The surface this nanobody covers on its target, a bacterial SpoVT-AbrB domain-containing protein, is a patch of strands mixing hydrophobic and polar side chains, bordered by a loop and the start of the chain. All structures and binding effects described here are computed; none is measured.

Target sequence: MSTLTIKNTRTKVSPGGVITLPVSARKALGMKPKTGSRVTVAVKGDVVLLAPATADGGFRVSPSGQMEVRGDALKVLEGGKERHFYFELDDESHTVALHPWG

Starting nanobody: DVQLVESGGGLVQPGGSLRLSCAASGFTSSLFSMSWFRQAPGKEREFIGAINLVLDITYYAVSEKGRFTISRDNSKNTLYLQMNSLRPEDTAVYYCAASDKYRGIKRASGYNYWGQGTLVTVSS

Co-folded model of the target and the binder:
């Protein structure tokens, strides 16, 4: 069992609060290719956590991996250097962590 | 600083049930996760299951499918392990673990707080 950190996934949150989940993050969350889905979003300290959501909850993720980040989660990601953050993936627990850069 | 104390271990017959408790104290609000592991004599520590305390999601080892249930009582900072249909191969010291950082949830190296363990013996 292991957690996979993807160094190449350092990216920005847009001024409008949009992020794009790379294919590897969508796979960790159990999403099928090119299919929209929903994720639960939670914040603790300087970490935003994502997990699969049921149909009646969570936040939309488009077929291309775009999702809106709001509130406390957006504040965490905006705190990264130049609005950057990176992904840490856990394929076995189906979770993804978003870490503000720097 | 977090302290974990397991209880509820003992002798039980095959086919029986047992409920283990793990009482957490100290800065428990800092925790990301809690988990159960076990270690049989001469074997490495084995993952049983865990809870992500931030997402409130539980995870189980594939080998324990359907027999073990993890739950908690947030008001008492207590994690439970309900074990049913016990077998002699379930004999082990059972450990509670916790982490105050996000790390892999199923590996022992991802946990920085450990209890002293409670012995479960499954025998006729």
């Amino acid at each position: 069992m292991s957690t996979l950190t993807i160094k190449n996934t350092r990216t920005k949150v847009s001024p409008g609060g949009v992020i794009t989940l790379p294919v590897s993050a969508r796979k960790a969350l159990g999403m099928k290719p090119k299919t929209g889905s929903r994720v639960t979003v939670a914040v603790k300290g300087d970490v935003v956590l994502l997990a699969p959501a049921t149909a009646d909850g969570g936040f939309r993720v488009s077929p291309s991996g775009q999702m809106e980040v709001r509130g406390d989660a957006l504040k965490v990601l905006e705190g990264g250097k130049e609005r950057h953050f990176y992904f840490e993936l856990d394929d076995e627990s189906h979770t993804v962590a978003l870490h503000p850069w720097g | 600083d977090v302290q974990l104390v397991e209880s509820g271990g003992g002798l039980v017959q095959p086919g029986g049930s047992l409920r283990l408790s793990c009482a957490a104290s100290g800065f428990t609000s800092s925790l990301f996760s809690m988990s159960w592991f076990r270690q049989a004599p001469g074997k490495e520590r084995e993952f049983i299951g865990a809870i992500n305390l931030v997402l409130d999601i539980t995870y189980y080892a594939v080998s324990e499918k359907g027999r073990f249930t993890i739950s908690r009582d947030n008001s008492k900072n207590t994690l439970y392990l309900q074990m049913n249909s016990l077998r002699p191969e379930d004999t082990a010291v059972y450990y509670c673990a916790a982490s105050d950082k996000y790390r892999g949830i199923k590996r022992a190296s991802g946990y920085n707080y450990w209890g002293q363990g409670t012995l479960v013996t499954v025998s006729s």

Numbering runs sequentially along each chain, without an antibody scheme. At the outset, the binder's CDR1 and CDR2 loops meet around target Leu49, while CDR3 reaches from the strands to target Glu92 and Met1. Each variant is made from, and compared with, the working design, the best binder so far.

What is the verdict on leucine 31 to aspartate in CDR1, with lysine 106 to isoleucine in CDR3? Unfavorable: weaker predicted binding. Binder Leu31 only grazes target Lys44, while Lys106 rests against target Glu92. Losing a positive charge beside that acid may hurt, but the variant has no reliable pose to check.

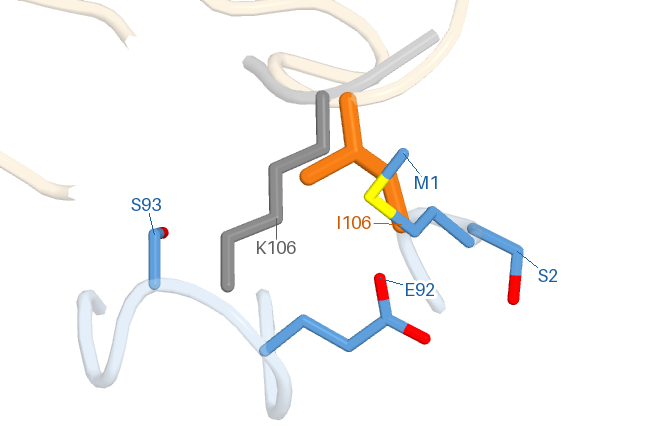
Lysine 106 to isoleucine, laid onto the earlier pose, with the old side chain gray, the new orange, and target Met1, Ser2, Glu92 and Ser93 blue. Throughout, dashed lines are the polar contacts of just the one model drawn; the discussion ignores those that don't recur across predictions.

Does leucine 55 to phenylalanine in CDR2, with tyrosine 102 to valine in CDR3, strengthen, weaken or preserve binding? It strengthens it, by this estimate. The binder's new ring keeps leucine's contacts with target Leu49 and Ala51 and adds Thr40, Ala42 and Leu50. Binder Val102 touches target Thr95 and Ala97 but gives up Leu49, Glu88 and the hydrogen bond to Thr95. Nearby, binder Ile105 and Lys106 gain backbone hydrogen bonds to target Asp90 and Glu92, respectively. Broader hydrophobic packing plausibly helps, though neither substitution is tested alone. Both enter the working design.

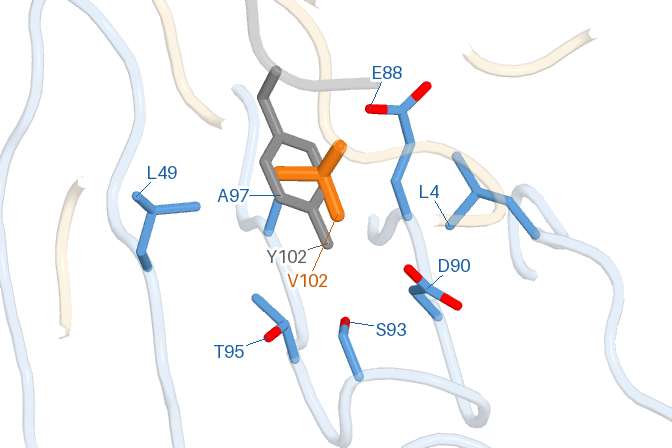
Tyrosine 102 to valine, near target Leu49, Glu88, Thr95 and Ala97.

With tyrosine 59 to phenylalanine in CDR2 and isoleucine 105 to leucine in CDR3, would the binder lose grip? Yes, its modelled grip loosens. Lacking a hydroxyl, Phe59 touches target Glu92 and Ser93 but cannot hydrogen-bond to the Ser93 backbone. Binder Leu105 loses the backbone bond to target Asp90, and the polar links from binder Lys106 and Arg107 to Glu92 also disappear.

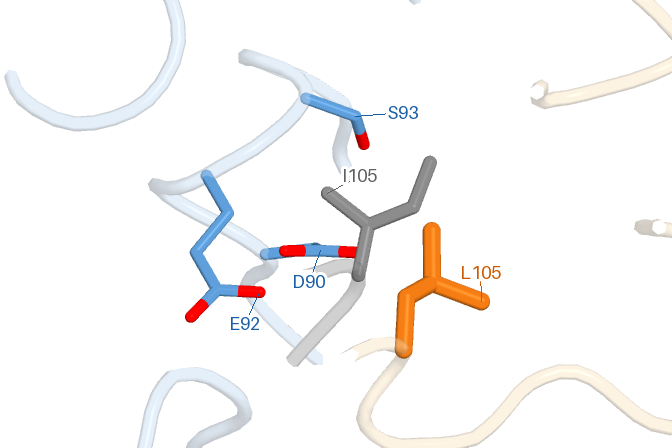
Isoleucine 105 to leucine, beside target Asp90, Glu92 and Ser93.

Will leucine 31 to glutamate, with lysine 106 to histidine, let the binder engage more strongly? No, far less strongly, the prediction says. The replaced residues bond through their backbones to target Lys44 and Glu92. No dependable pose emerges, so the fate of those bonds is unknown.

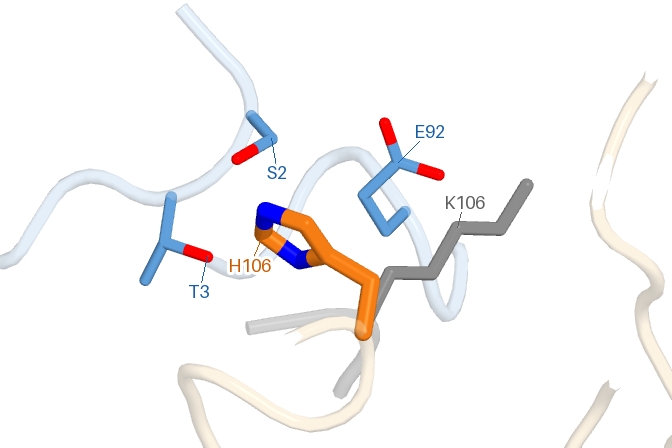
Lysine 106 to histidine, near target Ser2, Thr3 and Glu92.

Does tyrosine 59 to glutamine, with arginine 103 to glutamate in CDR3, weaken or strengthen binding? It greatly weakens predicted binding, leaving the pose uncertain. The binder loses its ring against target Ser93 and reverses a charge beside target Leu4. Repulsion from the target's nearby acids is one possible cause.

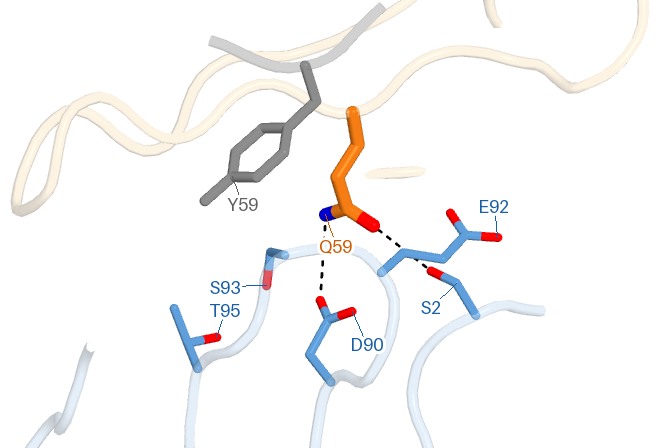
Tyrosine 59 to glutamine, near target Glu92, Ser93 and Thr95.

Do valine 54 to arginine in CDR2 and lysine 106 to histidine make a better or a worse binder? A far worse one, as computed, with no settled placement. Binder Val54 sits against target Lys44 and Leu49, where arginine could bring crowding and repulsion, but His106 may share the blame.

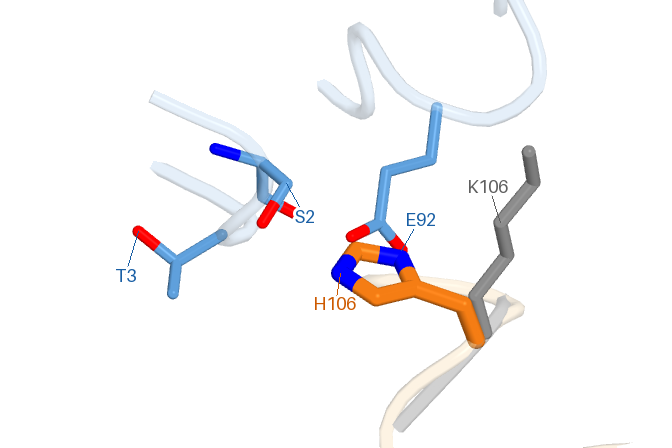
Lysine 106 to histidine, laid onto the earlier pose, with target Ser2, Thr3 and Glu92.

How should we judge phenylalanine 32 to glutamine in CDR1, with arginine 107 to serine in CDR3? Indifferent: no real change is predicted. Binder Gln32 keeps target Lys44 but loses Val47 and Leu49, and Ser107 drops the hydrogen bond to target Ser2 and the salt bridge to Glu92. A new salt bridge from binder Arg103 to target Glu88 may compensate. The working design stays.

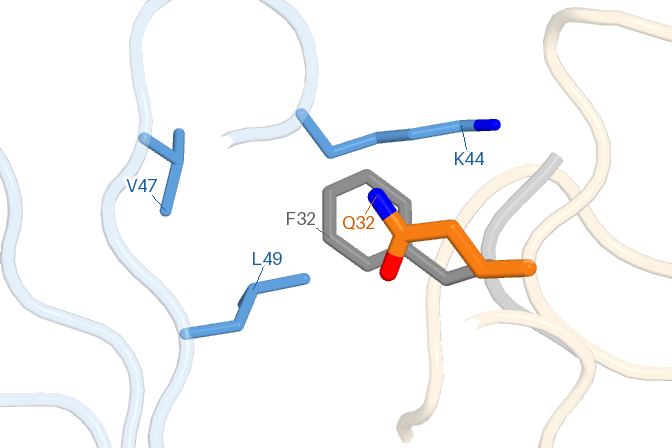
Phenylalanine 32 to glutamine, beside target Lys44, Val47 and Leu49.

What is your best estimate for arginine 103 to proline with lysine 106 to arginine? Binding weakens, by this calculation. The original binder residues lean on target Leu4 and Glu92. Proline restricts the backbone and arginine enlarges the charged tip at 106, but without a trustworthy pose the contacts cannot say which matters.

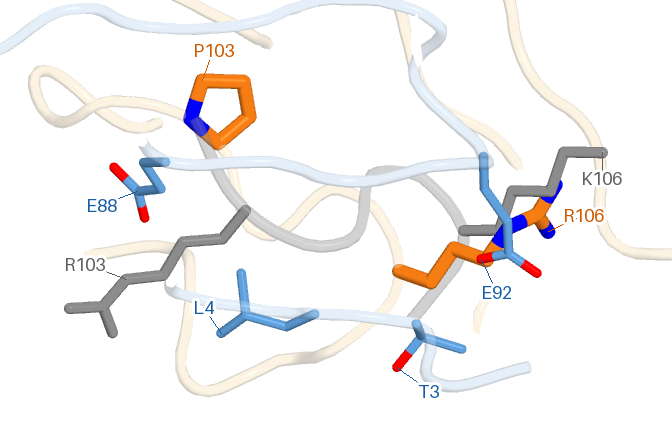
Arginine 103 to proline and lysine 106 to arginine, near target Leu4 and Glu92.

Would phenylalanine 55 to leucine, with arginine 107 to asparagine, cost the binder grip? Yes, its grip is expected to loosen. The pose is unresolved, but leucine probably covers less around target Ala42, and neutral asparagine cannot form the salt bridge to target Glu92.

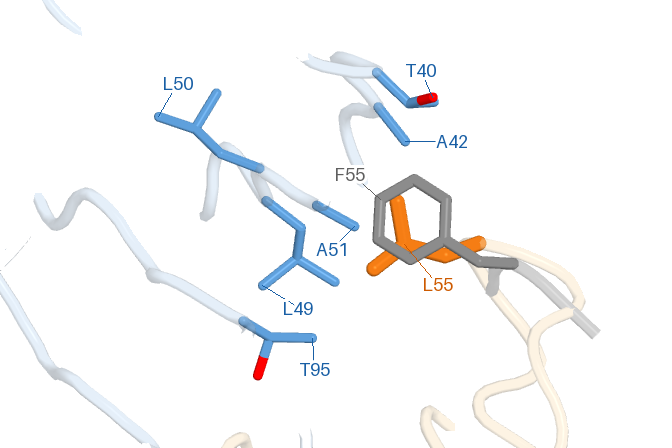
Phenylalanine 55 to leucine, near target Ala42, Leu49 and Ala51.

Will phenylalanine 32 to tyrosine, with tyrosine 59 to asparagine, engage the target more strongly? No, much less strongly in the model, which cannot place the binder reliably. A hydroxyl may suit hydrophobic target Val47 and Leu49 poorly, and asparagine may fall short of target Ser93.

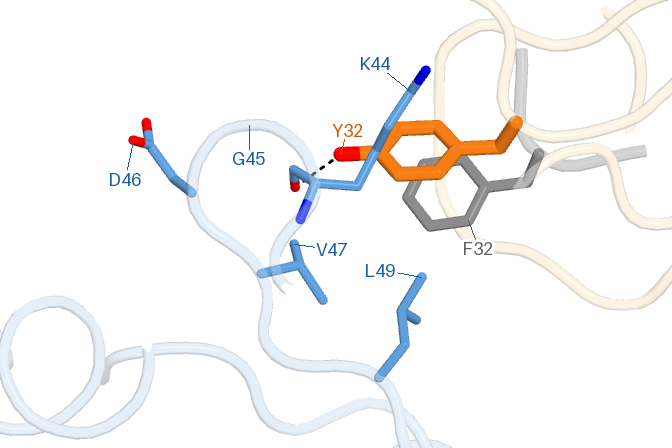
Phenylalanine 32 to tyrosine, beside target Lys44, Val47 and Leu49.

Does phenylalanine 55 to glutamine, with arginine 107 to threonine, weaken or strengthen binding? Predicted binding weakens sharply, and no clear pose remains. Plausibly, a polar amide is a poor replacement for the ring over target Leu49 and Ala51, while threonine offers target Glu92 no charge.

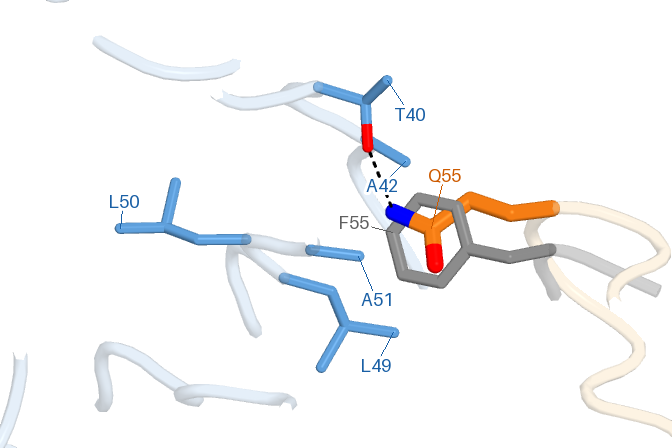
Phenylalanine 55 to glutamine, near target Ala42, Leu49 and Ala51.

Is the binder better or worse with phenylalanine 55 to tyrosine and arginine 103 to phenylalanine? Far worse, by prediction. Burying a hydroxyl near target Ala42 and Leu49 could be costly, as could replacing the flexible, charged side chain at target Leu4. With the pose in doubt, both remain conjecture.

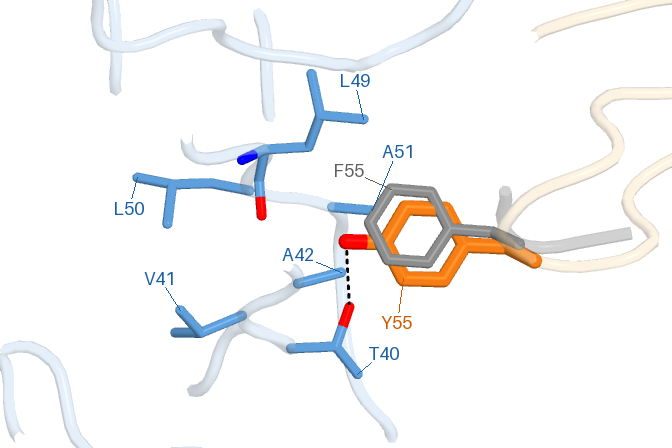
Phenylalanine 55 to tyrosine, near target Thr40, Ala42 and Leu49.

What is the verdict on valine 54 to tryptophan with valine 102 to phenylalanine? Very unfavorable: much weaker computed binding, without a credible pose. Both binder side chains grow, one against target Lys44 and Leu49, the other against Thr95 and Ala97. Crowding is possible, but this pair alone cannot locate it.

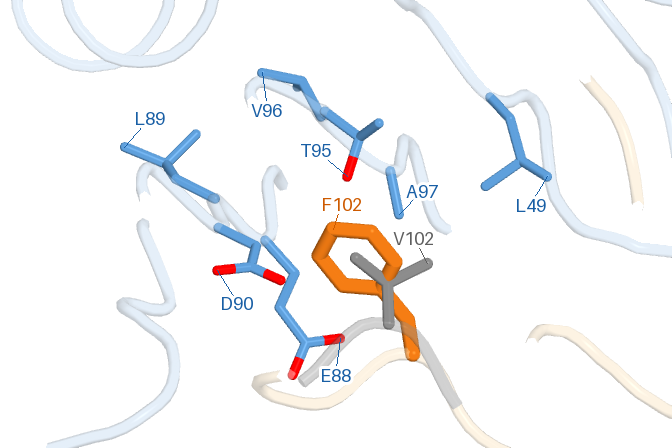
Valine 102 to phenylalanine, near target Leu49, Thr95 and Ala97.

Would you expect leucine 31 to tryptophan, with tyrosine 59 to arginine, to strengthen, weaken or preserve binding? It weakens it, by this estimate. The binder gains bulk near target Lys44 and loses the tyrosine that bonds to target Ser93. Its placement is too uncertain to explain more.

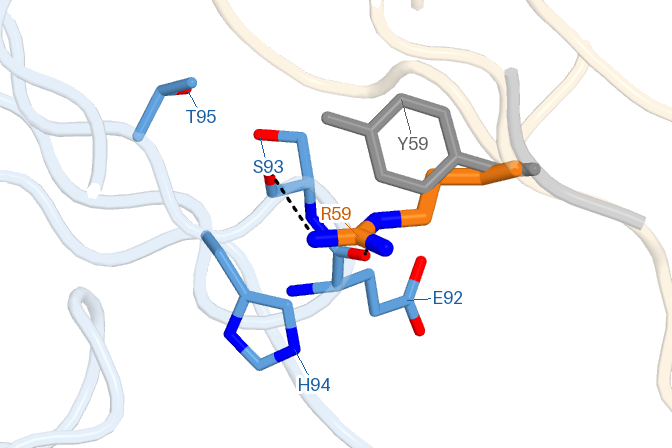
Tyrosine 59 to arginine, beside target Glu92, Ser93 and His94.

With valine 102 to phenylalanine and arginine 103 to proline, would the binder lose grip? No, its predicted grip tightens. Phe102 keeps target Thr95 and Ala97 and spreads onto Leu49, Glu88, Leu89, Asp90 and Val96. Pro103 meets target Thr3 and Asp90 instead of Leu4, although binder Ile105 loses its contacts. Both substitutions join the working design. Each has already appeared in a losing pair, which suggests that their partners there, Trp54 and Arg106, or those particular combinations, are the trouble.

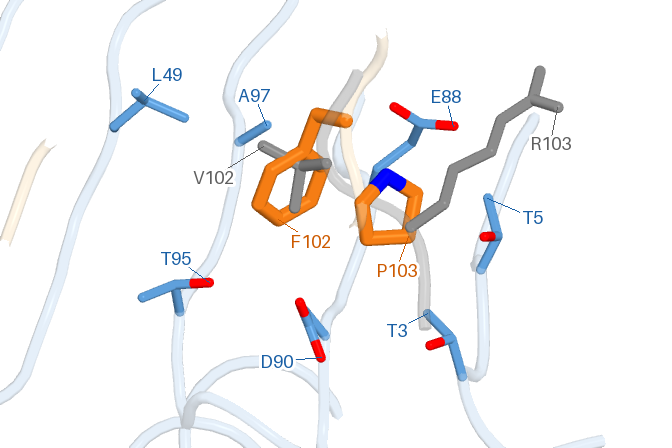
Valine 102 to phenylalanine and arginine 103 to proline, with target Thr3, Leu49, Asp90 and Thr95.

Will phenylalanine 32 to tryptophan, with proline 103 to arginine, let the binder engage more strongly? Yes, more strongly, as modelled. The larger ring holds target Lys44 and Leu49 and reaches Val47, which Phe32 no longer touches in the working design. Arg103 merely brushes target Thr3 and Asp90, so the contacts point toward tryptophan without isolating its effect. Both are carried forward.

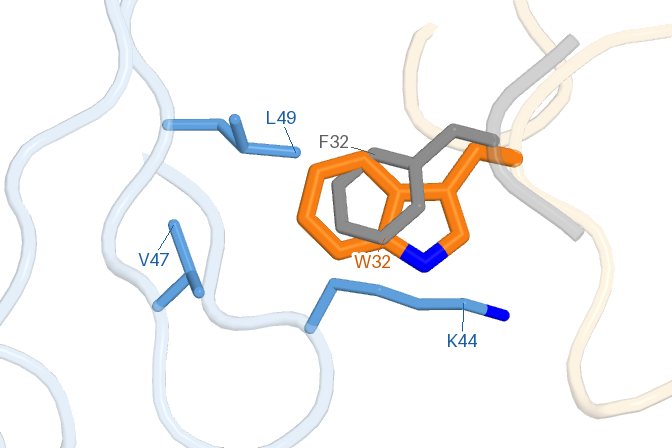
Phenylalanine 32 to tryptophan, beside target Lys44, Val47 and Leu49.

Does phenylalanine 102 to tyrosine, with glycine 104 to serine in CDR3, weaken or strengthen binding? It strengthens predicted binding. Binder Tyr102 keeps a ring against target Leu49, Glu88 and Ala97, reaches Leu4, and hydrogen-bonds to the Asp90 backbone and to both backbone and side chain of Thr95. These bonds may explain the gain. Binder Ser104, like glycine, makes only glancing contact, but could influence the loop's shape. The working design takes both.

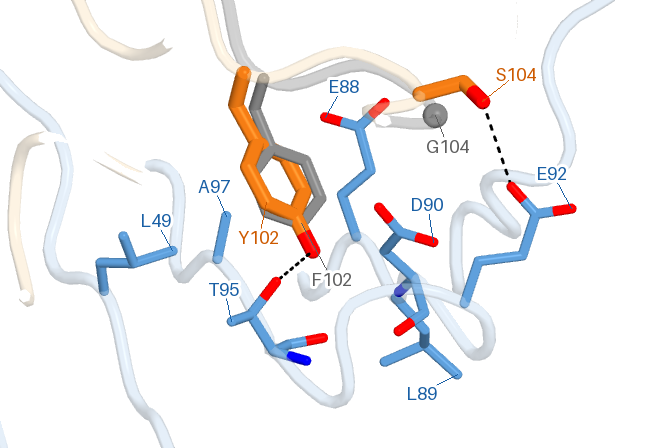
Phenylalanine 102 to tyrosine and glycine 104 to serine, with target Leu49, Asp90 and Thr95.

Do phenylalanine 55 to tryptophan and tyrosine 102 to leucine give a better or a worse binder? A far worse one is predicted, with no convincing pose. Leucine cannot supply tyrosine's hydrogen bonds to target Asp90 and Thr95, and tryptophan may be too large for the patch around target Ala42.

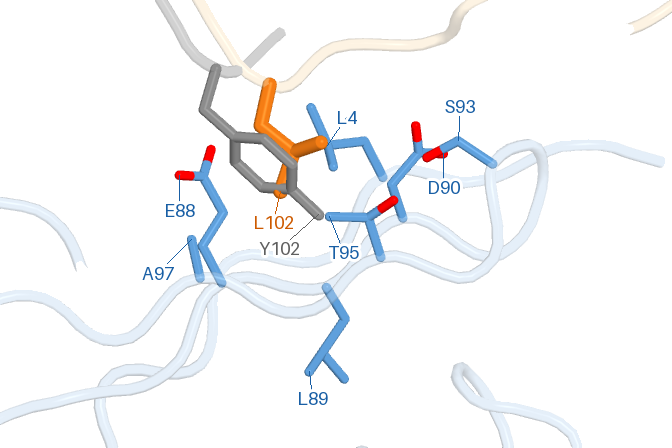
Tyrosine 102 to leucine, near target Glu88, Asp90 and Thr95.

What is the verdict on phenylalanine 55 to leucine with arginine 107 to methionine? Unfavorable: weaker modelled binding. Leu55 retains target Leu49 and Ala51 but loses Thr40, Val41, Ala42 and Leu50. Met107 rests on target Met1, without arginine's hydrogen bond to that backbone or its salt bridge to target Glu92. Either loss could contribute.

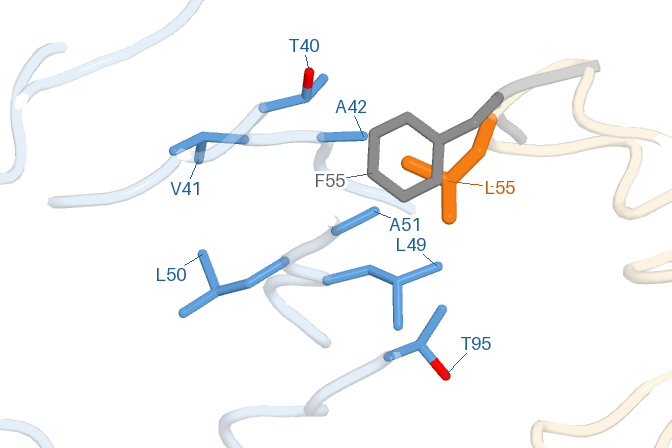
Phenylalanine 55 to leucine, near target Thr40, Val41, Ala42 and Leu49.

The best design overall is the working design that carries phenylalanine 32 to tryptophan, leucine 55 to phenylalanine and glycine 104 to serine, with binder Tyr102 and Arg103 back as they began. It is predicted to bind far better than the start, with moderate confidence in its interface.

Final nanobody: DVQLVESGGGLVQPGGSLRLSCAASGFTSSLWSMSWFRQAPGKEREFIGAINLVFDITYYAVSEKGRFTISRDNSKNTLYLQMNSLRPEDTAVYYCAASDKYRSIKRASGYNYWGQGTLVTVSS

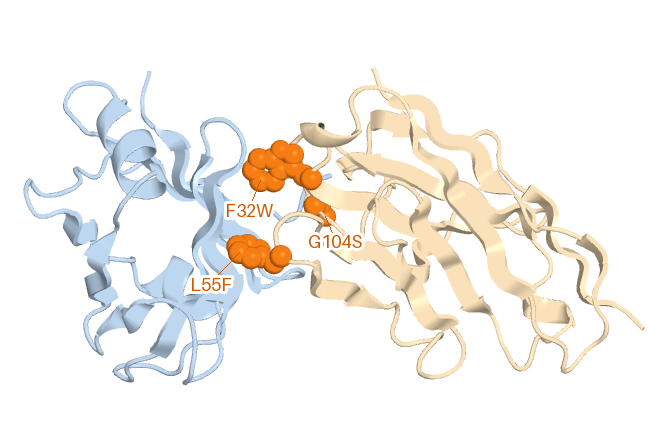
The final complex, with the target pale blue, the binder pale orange, and side chains that differ from the start as orange spheres.

What, then, does this target want? Remembering that the substitutions come in pairs, we can say the predictions favor binder aromatics around target Leu49: tryptophan at 32 reaching Val47, phenylalanine at 55 covering Ala42 and Ala51, and tyrosine at 102 adding hydrogen bonds to Asp90 and Thr95. Around these, they favor a compact valine at 54, tyrosine at 59 bonding to target Ser93, and lysine at 106 and arginine at 107 beside target Glu92, while the backbones of binder Ser29 and Leu31 hold target Lys44.

The predictions disfavor variants with bulky residues at binder position 54, a smaller, larger or more polar side chain at 55, acids at 31 or 103, or replacements for Tyr59 or Lys106.